Scientist: The target is the Tfp pilus assembly protein PilF from Cyanophyceae, with this sequence: MSESMSNLRSRVYSSLILSPLVLLANGFWGSPPPSLAQDIPLAQLQPQQQRQQQRRQRLREGNEHLVNQDYEAAEAIFRELIEDYPQDSLLRYKLGDVLSAQYRYEEASQAYQEAIRLNEDHALAYNALGNLRSNQGRLDEAVSLYERALEINDRYVEAMQNLGRVLAELERFAAASQVLSQALEIAVERDELWKALEVAKLLEQVNARRGLV

The starting minibinder is: SSEDALRALAYIFAQYVLKTGETSGISEAIDAFIKVKNSPPEDQRRNLKKAARLMRDLFKKTLEKLKASGSSSSSISAVEEILDEIEEFLDSLD

Here is the predicted structure of the unmutated complex.
Amino acid sequence: MSESMSNLRSRVYSSLILSPLVLLANGFWGSPPPSLAQDIPLAQLQPQQQRQQQRRQRLREGNEHLVNQDYEAAEAIFRELIEDYPQDSLLRYKLGDVLSAQYRYEEASQAYQEAIRLNEDHALAYNALGNLRSNQGRLDEAVSLYERALEINDRYVEAMQNLGRVLAELERFAAASQVLSQALEIAVERDELWKALEVAKLLEQVNARRGLV
Amino acid sequence: SSEDALRALAYIFAQYVLKTGETSGISEAIDAFIKVKNSPPEDQRRNLKKAARLMRDLFKKTLEKLKASGSSSSSISAVEEILDEIEEFLDSLD
């Protein structure tokens, strides 16, 4: 369903090696799990469950607008949600994505940094901020951000691919080759064969440069 | 179907790269894959055969290289298995 969400992430990363085939294969851009309210005491269950259900519904509406490229509507919903849930790291991350899709990169950077401040284990936000730094030519900062994403989720193929690309731009070809080989292995394991071919092509480019003495 | 055949070929190729670590010369084969996807239906079987032949020739070169260099029997066997798969795939297109 989240085809436009996948397209949005791909557009943000378009300078990094994404093909039209990858855009079609990336699948649903996630929503929070539906079971978030299950631990609530019985006496409070209905009102707090209602608030969580309302939050999930508004979040879904925001995501749908983003998928449909209705960026102004998506932004308005995520800002409204942030007013109601000011400590929610996911909402700051979602705002960052909407701002990035509108090419408002400084504001997107601030939103991603806020998401990280609210949750230091937000792997998606580190990866997204890394992409912004890479596009600004701040390659060493991008490496650090991708590596932090991988410390949080050591099977995050997109962050591995992004890291490999930036490492190659830094002429750190052995490190690029190693991380891309790991990405290839995981993509094949997950049966994501178009992603695997994309990674293999990048790995070939890196290895060809690595072989130049 | 054409999509299923293309997926099977992509799997064979991904296994080759993963198991051998060989990346020299793979861009031409990958570009041939992309051409199949973008082809009109009447060209897809021909372009699929072309892509598969490029991969087979690449795998044969790698096998010859591994045998000449005295590589491990497990490395040689892995490429031989992949070669059997691509030959079987090519036969299925006839």

Colleague: All the structures and binding outcomes here are computed predictions, and none comes from an assay.

Scientist: The first mutant is A14I/L18Y/S27N. In the binder's first helix, A14 grazes target V188, and L18 rests against target E185 and V188. S27, in the second helix, hydrogen-bonds to target E204. Is this likely to hurt the interaction?

Colleague: Yes, it likely hurts badly, and no reliable bound structure emerges. Three larger side chains may crowd the interface, but their effects can't be separated. The starting design remains the baseline.

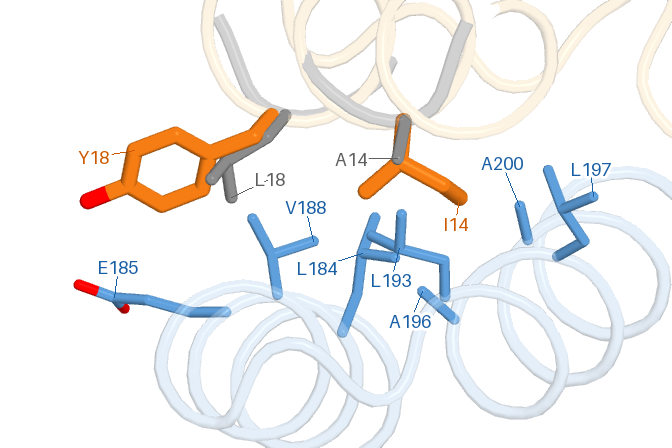
Binder mutations L18Y and A14I near target E185, V188 and L197, with old side chains gray, new ones orange and target residues blue. The close-ups each come from a single predicted structure, whose polar contacts are dashed; the text follows the consensus of the predictions, so the two can differ.

Scientist: I34, in the binder's second helix, has no consistent contact with the target. Does I34F leave binding unchanged?

Colleague: No, predicted binding goes up, and this becomes the baseline. F34 lies against target W194 and L197, and the binder shifts so that its A10 also meets W194. The ring probably reaches a hydrophobic patch that isoleucine was too short to cover.

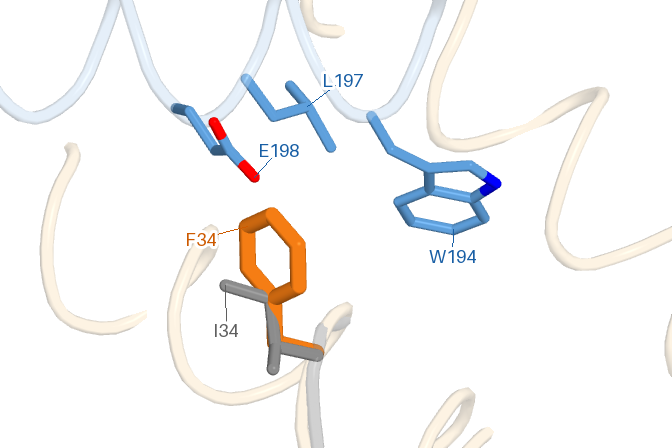
Binder mutation I34F beside target W194, L197 and E198.

Scientist: Binder A14 now brushes target V188, A196 and L197, and S27 still bonds to target E204. Which direction does binding move with A14G/S27V?

Colleague: Sharply downward in the prediction. G14 only skims V188, and V27 leans on target K201 and E204 without the hydrogen bond. The binder moves, gaining contacts near the target's N-terminus but separating A10 from target W194. Glycine may loosen the helix and leave a gap, though valine could contribute too.

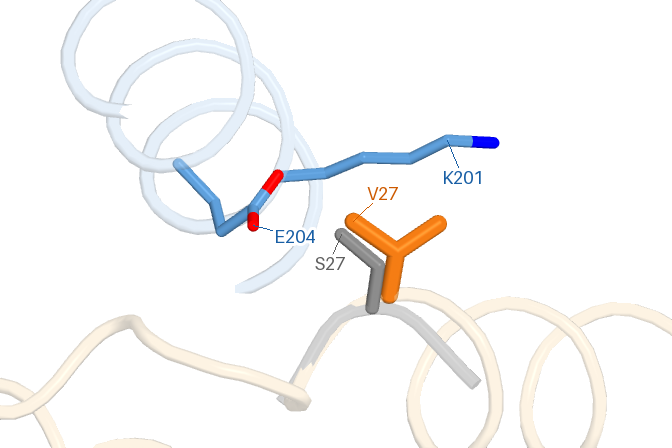
Binder mutation S27V beside target K201 and E204.

Scientist: I30, in the binder's second helix, sits against target L197, A200 and K201. Sort I30Y into one of three bins: stronger binder, weaker binder, or no change.

Colleague: A much weaker binder, as modelled. Y30 keeps L197 and K201 but loses A200. As the binder shifts, its A10 leaves target L193 and W194, and its F34 leaves L197. Tyrosine seems too bulky here, prying neighbouring contacts apart.

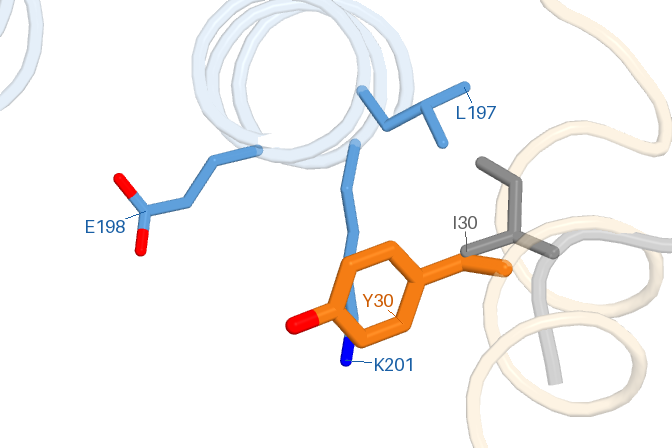
Binder mutation I30Y among target L197, E198 and K201.

Scientist: V17, in the binder's first helix, touches target L184. Should V17W be considered a downgrade from the baseline?

Colleague: Yes, a severe predicted downgrade, with no trustworthy binding arrangement. A space that suits valine probably can't hold tryptophan's double ring.

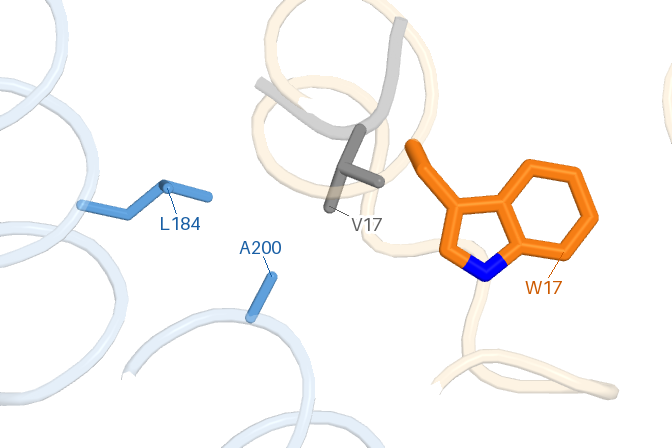
Binder mutation V17W near target L184 and A200.

Scientist: D31, in the binder's second helix, forms a salt bridge with target K201. Is D31P likely to hurt?

Colleague: Yes, it is expected to hurt greatly, and the complex no longer takes a clear shape. Proline removes the charge, but it also lacks the backbone NH that a helix needs, so it may distort this whole stretch of the binding face.

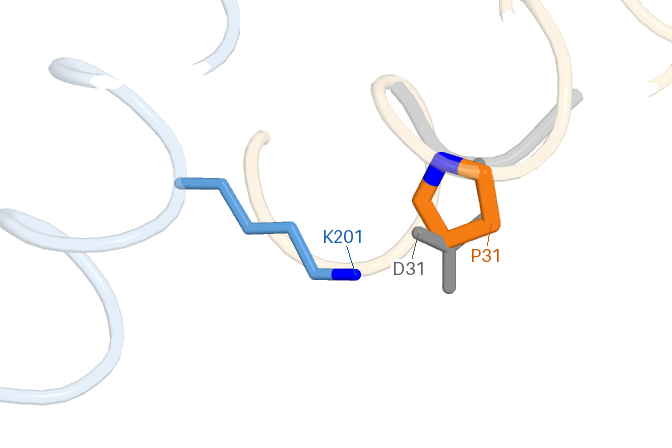
Binder mutation D31P beside target K201.

Scientist: Y11, in the binder's first helix, rests on target L193. Its loop residue T23 touches target L203 and E204 and hydrogen-bonds to N207, while its S27 bonds to E204. Does Y11W/T23Q/S27Y leave binding unchanged?

Colleague: No, computed binding drops steeply, and the binder has no convincing placement. All three side chains grow, and two short hydrogen-bonding partners are replaced. Crowding is plausible, but no single mutation can be blamed.

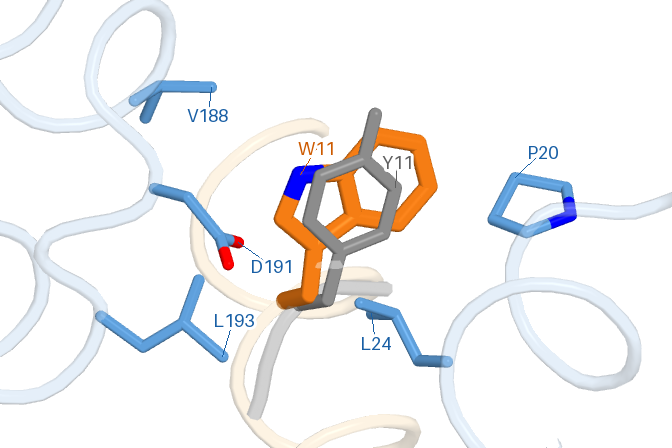
Binder mutation Y11W near target V188, D191 and L193.

Scientist: I12 is in the binder's first helix and makes no lasting target contact. Which way does binding move with I12Y?

Colleague: Nowhere much; the prediction stays about flat, so the baseline stands. The binder shifts, but Y12 finds no regular partner either. It presumably lies outside the main binding face, where extra bulk matters little.

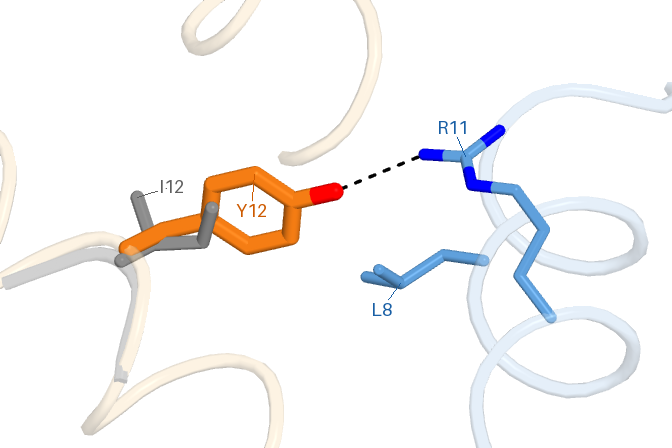
Binder mutation I12Y with target L8 and R11.

Scientist: In the baseline, R7 in the binder's first helix lies against target L193, S27 bonds to target E204, and E85 in the fourth helix has no firm contact. Is R7D/S27G/E85Q stronger, weaker or no different?

Colleague: Essentially no change is predicted, and it isn't kept. With the binder repositioned, D7 just brushes target L193 and W194, G27 target E204, and Q85 target L8. The contacts don't explain this tolerance, but it suggests that neither the arginine nor the serine's hydrogen bond is indispensable.

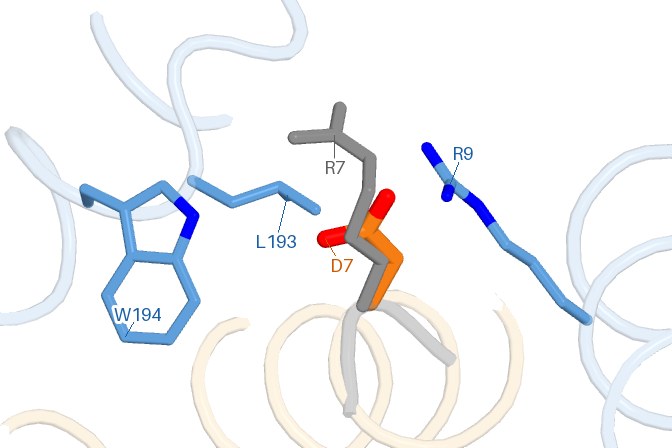
Binder mutation R7D near target R9, L193 and W194.

Scientist: Neither A8, in the binder's first helix, nor S92, in its fourth, regularly touches the target. Is A8I/S92E a downgrade?

Colleague: No, it is modelled as a lateral move, so the baseline stays. I8 meets target L8, and E92 meets target M1 and M5. Binder Y11 also reaches target V12, and binder E85 gains target L8 and a salt bridge to R11. All these partners lie near the target's N-terminus, where extra contact seems to be worth little.

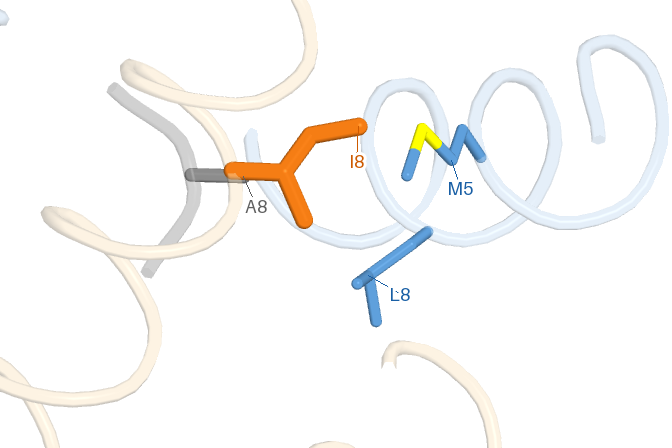
Binder mutation A8I beside target M5 and L8.

Scientist: D4, early in the binder's first helix, has no stable contact, while I26, in the second, sits against target A200 and E204. Would D4R/I26Q hurt the interaction?

Colleague: Yes, it likely hurts a great deal. R4 grazes target S2 and S6. Q26 stays against E204, adding a hydrogen bond involving backbone, but loses A200. The binder slides, picking up contacts near the target's N-terminus while A10 leaves target W194. A polar side chain may cover A200 poorly, although the charge reversal at binder position 4 could also matter.

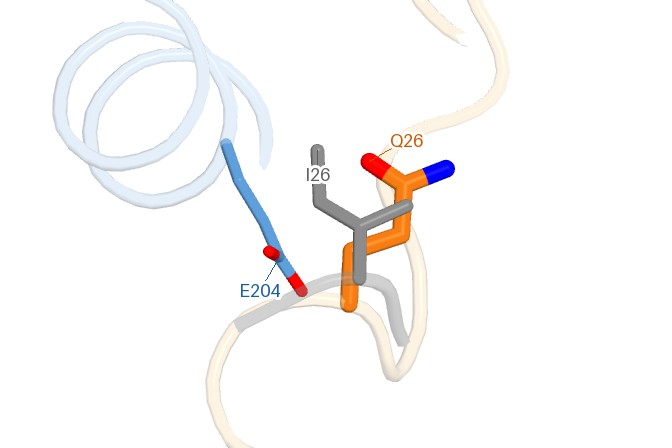
Binder mutation I26Q beside target E204.

Scientist: Binder D4 again starts without a partner, L6 in the first helix rests on target W194, and D31 pairs with target K201. Does D4E/L6F/D31N leave binding unchanged?

Colleague: No, predicted binding falls a long way. Neither E4 nor F6 holds on to the target, and N31 forms a hydrogen bond to K201 in place of the salt bridge. The binder shifts, and A10 once more loses W194. Uncovering that tryptophan may be the cost, but no mutation is isolated.

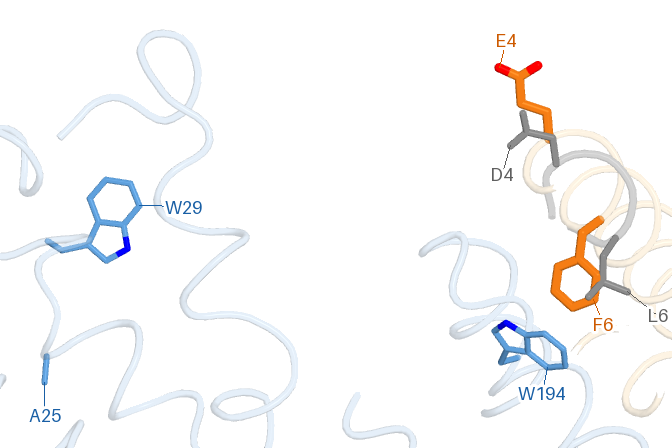
Binder mutations D4E and L6F with target A25, W29 and W194.

Scientist: A10, in the binder's first helix, touches target L193 and W194. R46, in the third, has no consistent contact. Which direction does binding move with A10M/R46E?

Colleague: Upward in the prediction, and both mutations join the baseline. M10 spans L193, W194 and L197, while E46 stays out of contact. The binder resettles, with Y11 gaining target V188, L6 leaving W194, I30 leaving target A200, and D31 losing its salt bridge to target K201. Methionine's flexible, nonpolar chain plausibly fills space that alanine left empty, though R46E may help indirectly.

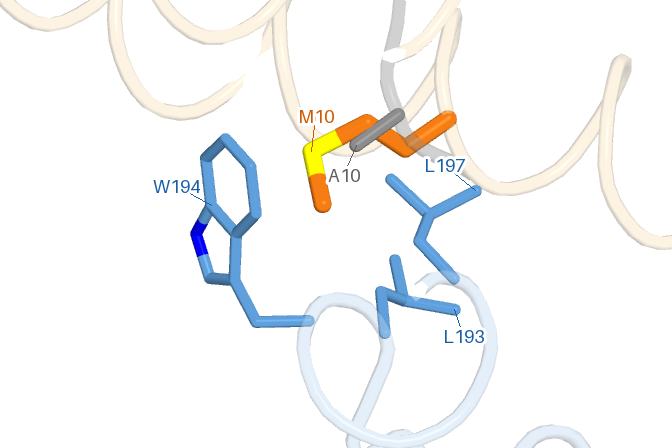
Binder mutation A10M among target L193, W194 and L197.

Scientist: Along the binder's first helix, F13 lies on target L197, A14 grazes target V188, and L18 touches target L184, E185 and V188. Which bin does F13A/A14S/L18Y fall into: stronger, weaker or unchanged?

Colleague: It is a weaker binder by prediction. A13 scarcely reaches L197, and S14 only skims the nearby nonpolar residues. Y18 keeps L184 and E185 and hydrogen-bonds to E185, but loses V188, while binder V17 gains target A200. These additions probably can't repay the lost hydrophobic packing.

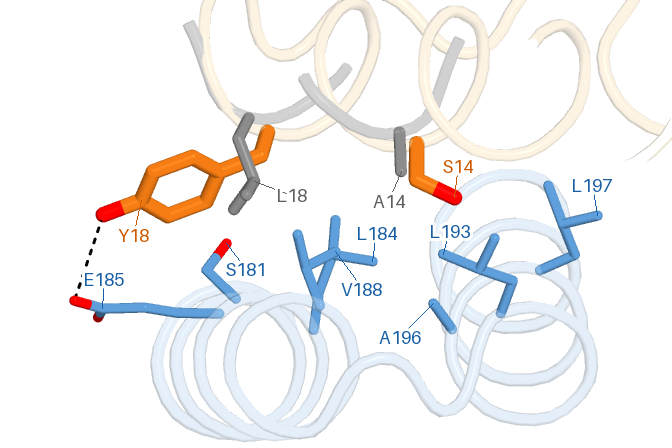
Binder mutations L18Y and A14S near target L184, E185, V188 and L197.

Scientist: Binder R7 now has a salt bridge to target D191, bonds to its backbone and touches L193. Binder Y11 covers target V188 and L193, and F13 covers target L197. Is R7V/Y11R/F13D a downgrade?

Colleague: Yes, a major computed downgrade, leaving no credible bound structure. Two aromatic rings on hydrophobic surface become charged groups, which are costly to bury. That seems the likeliest cause, though the bonds to D191 are given up too.

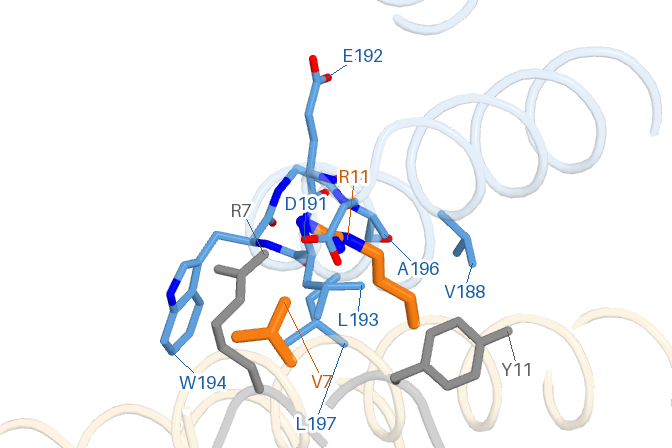
Binder mutations Y11R and R7V near target V188, D191 and L193.

Scientist: Binder A14 still barely reaches target V188. Binder I26 sits against target A200, K201 and E204, and S27 hydrogen-bonds to E204 through both side chain and backbone. Is A14L/I26V/S27T likely to hurt?

Colleague: No, it should actually help, and all three enter the baseline. L14 nestles among target V188, L193, A196 and L197. V26 keeps isoleucine's partners and adds a backbone hydrogen bond with E204, while T27 preserves serine's bonds. Leucine filling a hydrophobic hollow is the most apparent gain, but it isn't tested alone. Shape may matter, since the mutant containing isoleucine there fared poorly, albeit with different companions.

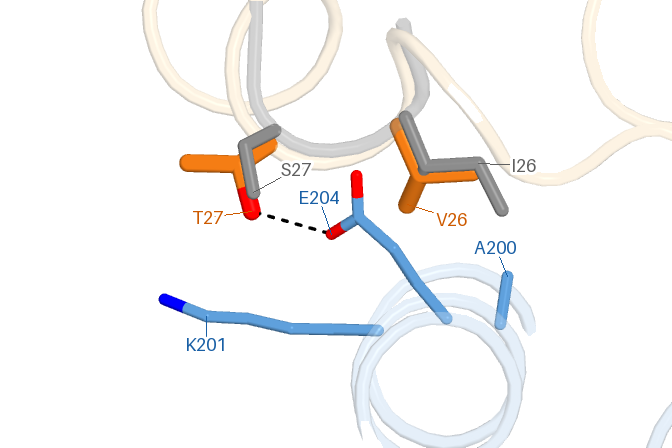
Binder mutations I26V and S27T beside target A200, K201 and E204.

Scientist: Binder L14 occupies that hollow, Y11 covers target V188 and L193, and F33, in the second helix, rests on target W194 and L197. Does Y11L/L14M/F33S leave binding unchanged?

Colleague: No, modelled binding goes far down. L11 hardly touches V188, M14 trades L193 for target A200, and S33 has no lasting contact. Binder F13 also comes off L197. Removing two rings probably leaves much of the hydrophobic patch bare, and methionine's own effect is unclear.

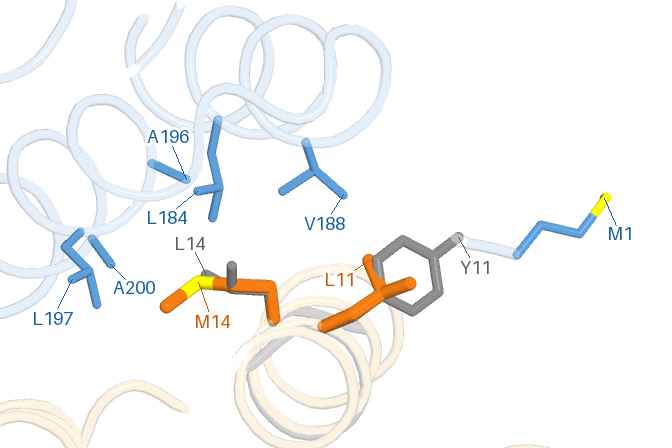
Binder mutations L14M and Y11L near target V188, A196, L197 and A200.

Scientist: Which design comes out best overall?

Colleague: The one carrying A10M/A14L/I26V/S27T/I34F/R46E. It is predicted to bind far better than the start, with a confidently modelled interface.

Its sequence is: SSEDALRALMYIFLQYVLKTGETSGVTEAIDAFFKVKNSPPEDQRENLKKAARLMRDLFKKTLEKLKASGSSSSSISAVEEILDEIEEFLDSLD

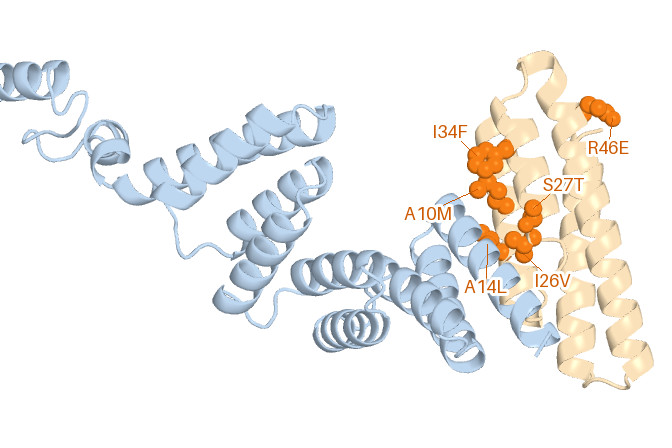
The final complex, with the target pale blue, the binder pale orange and side chains that differ from the start as orange spheres.

Scientist: So what does this target want from a binder?

Colleague: The predictions favor close hydrophobic coverage of target V188, L193, W194, A196 and L197. The binder's first helix supplies flexible M10, aliphatic L14 and aromatic Y11 and F13, with L18 extending to target L184. Its second helix adds the rings of F33 and F34 and a compact I30, with K37 also resting on W194.

Around that core, the favored design has small binder side chains: V26 against target A200, T27 bonding to target E204, and T23 bonding to target N207. Binder R7 pairs with target D191, although that salt bridge and the earlier one to K201 both appear dispensable.

The predictions argue against large rings at binder positions 17 and 30 and proline at 31. Less directly, since those mutations come in groups, they disfavor shrinking or charging the aromatic residues, or pulling away from target W194. Extra contacts near the target's N-terminus bring no evident benefit.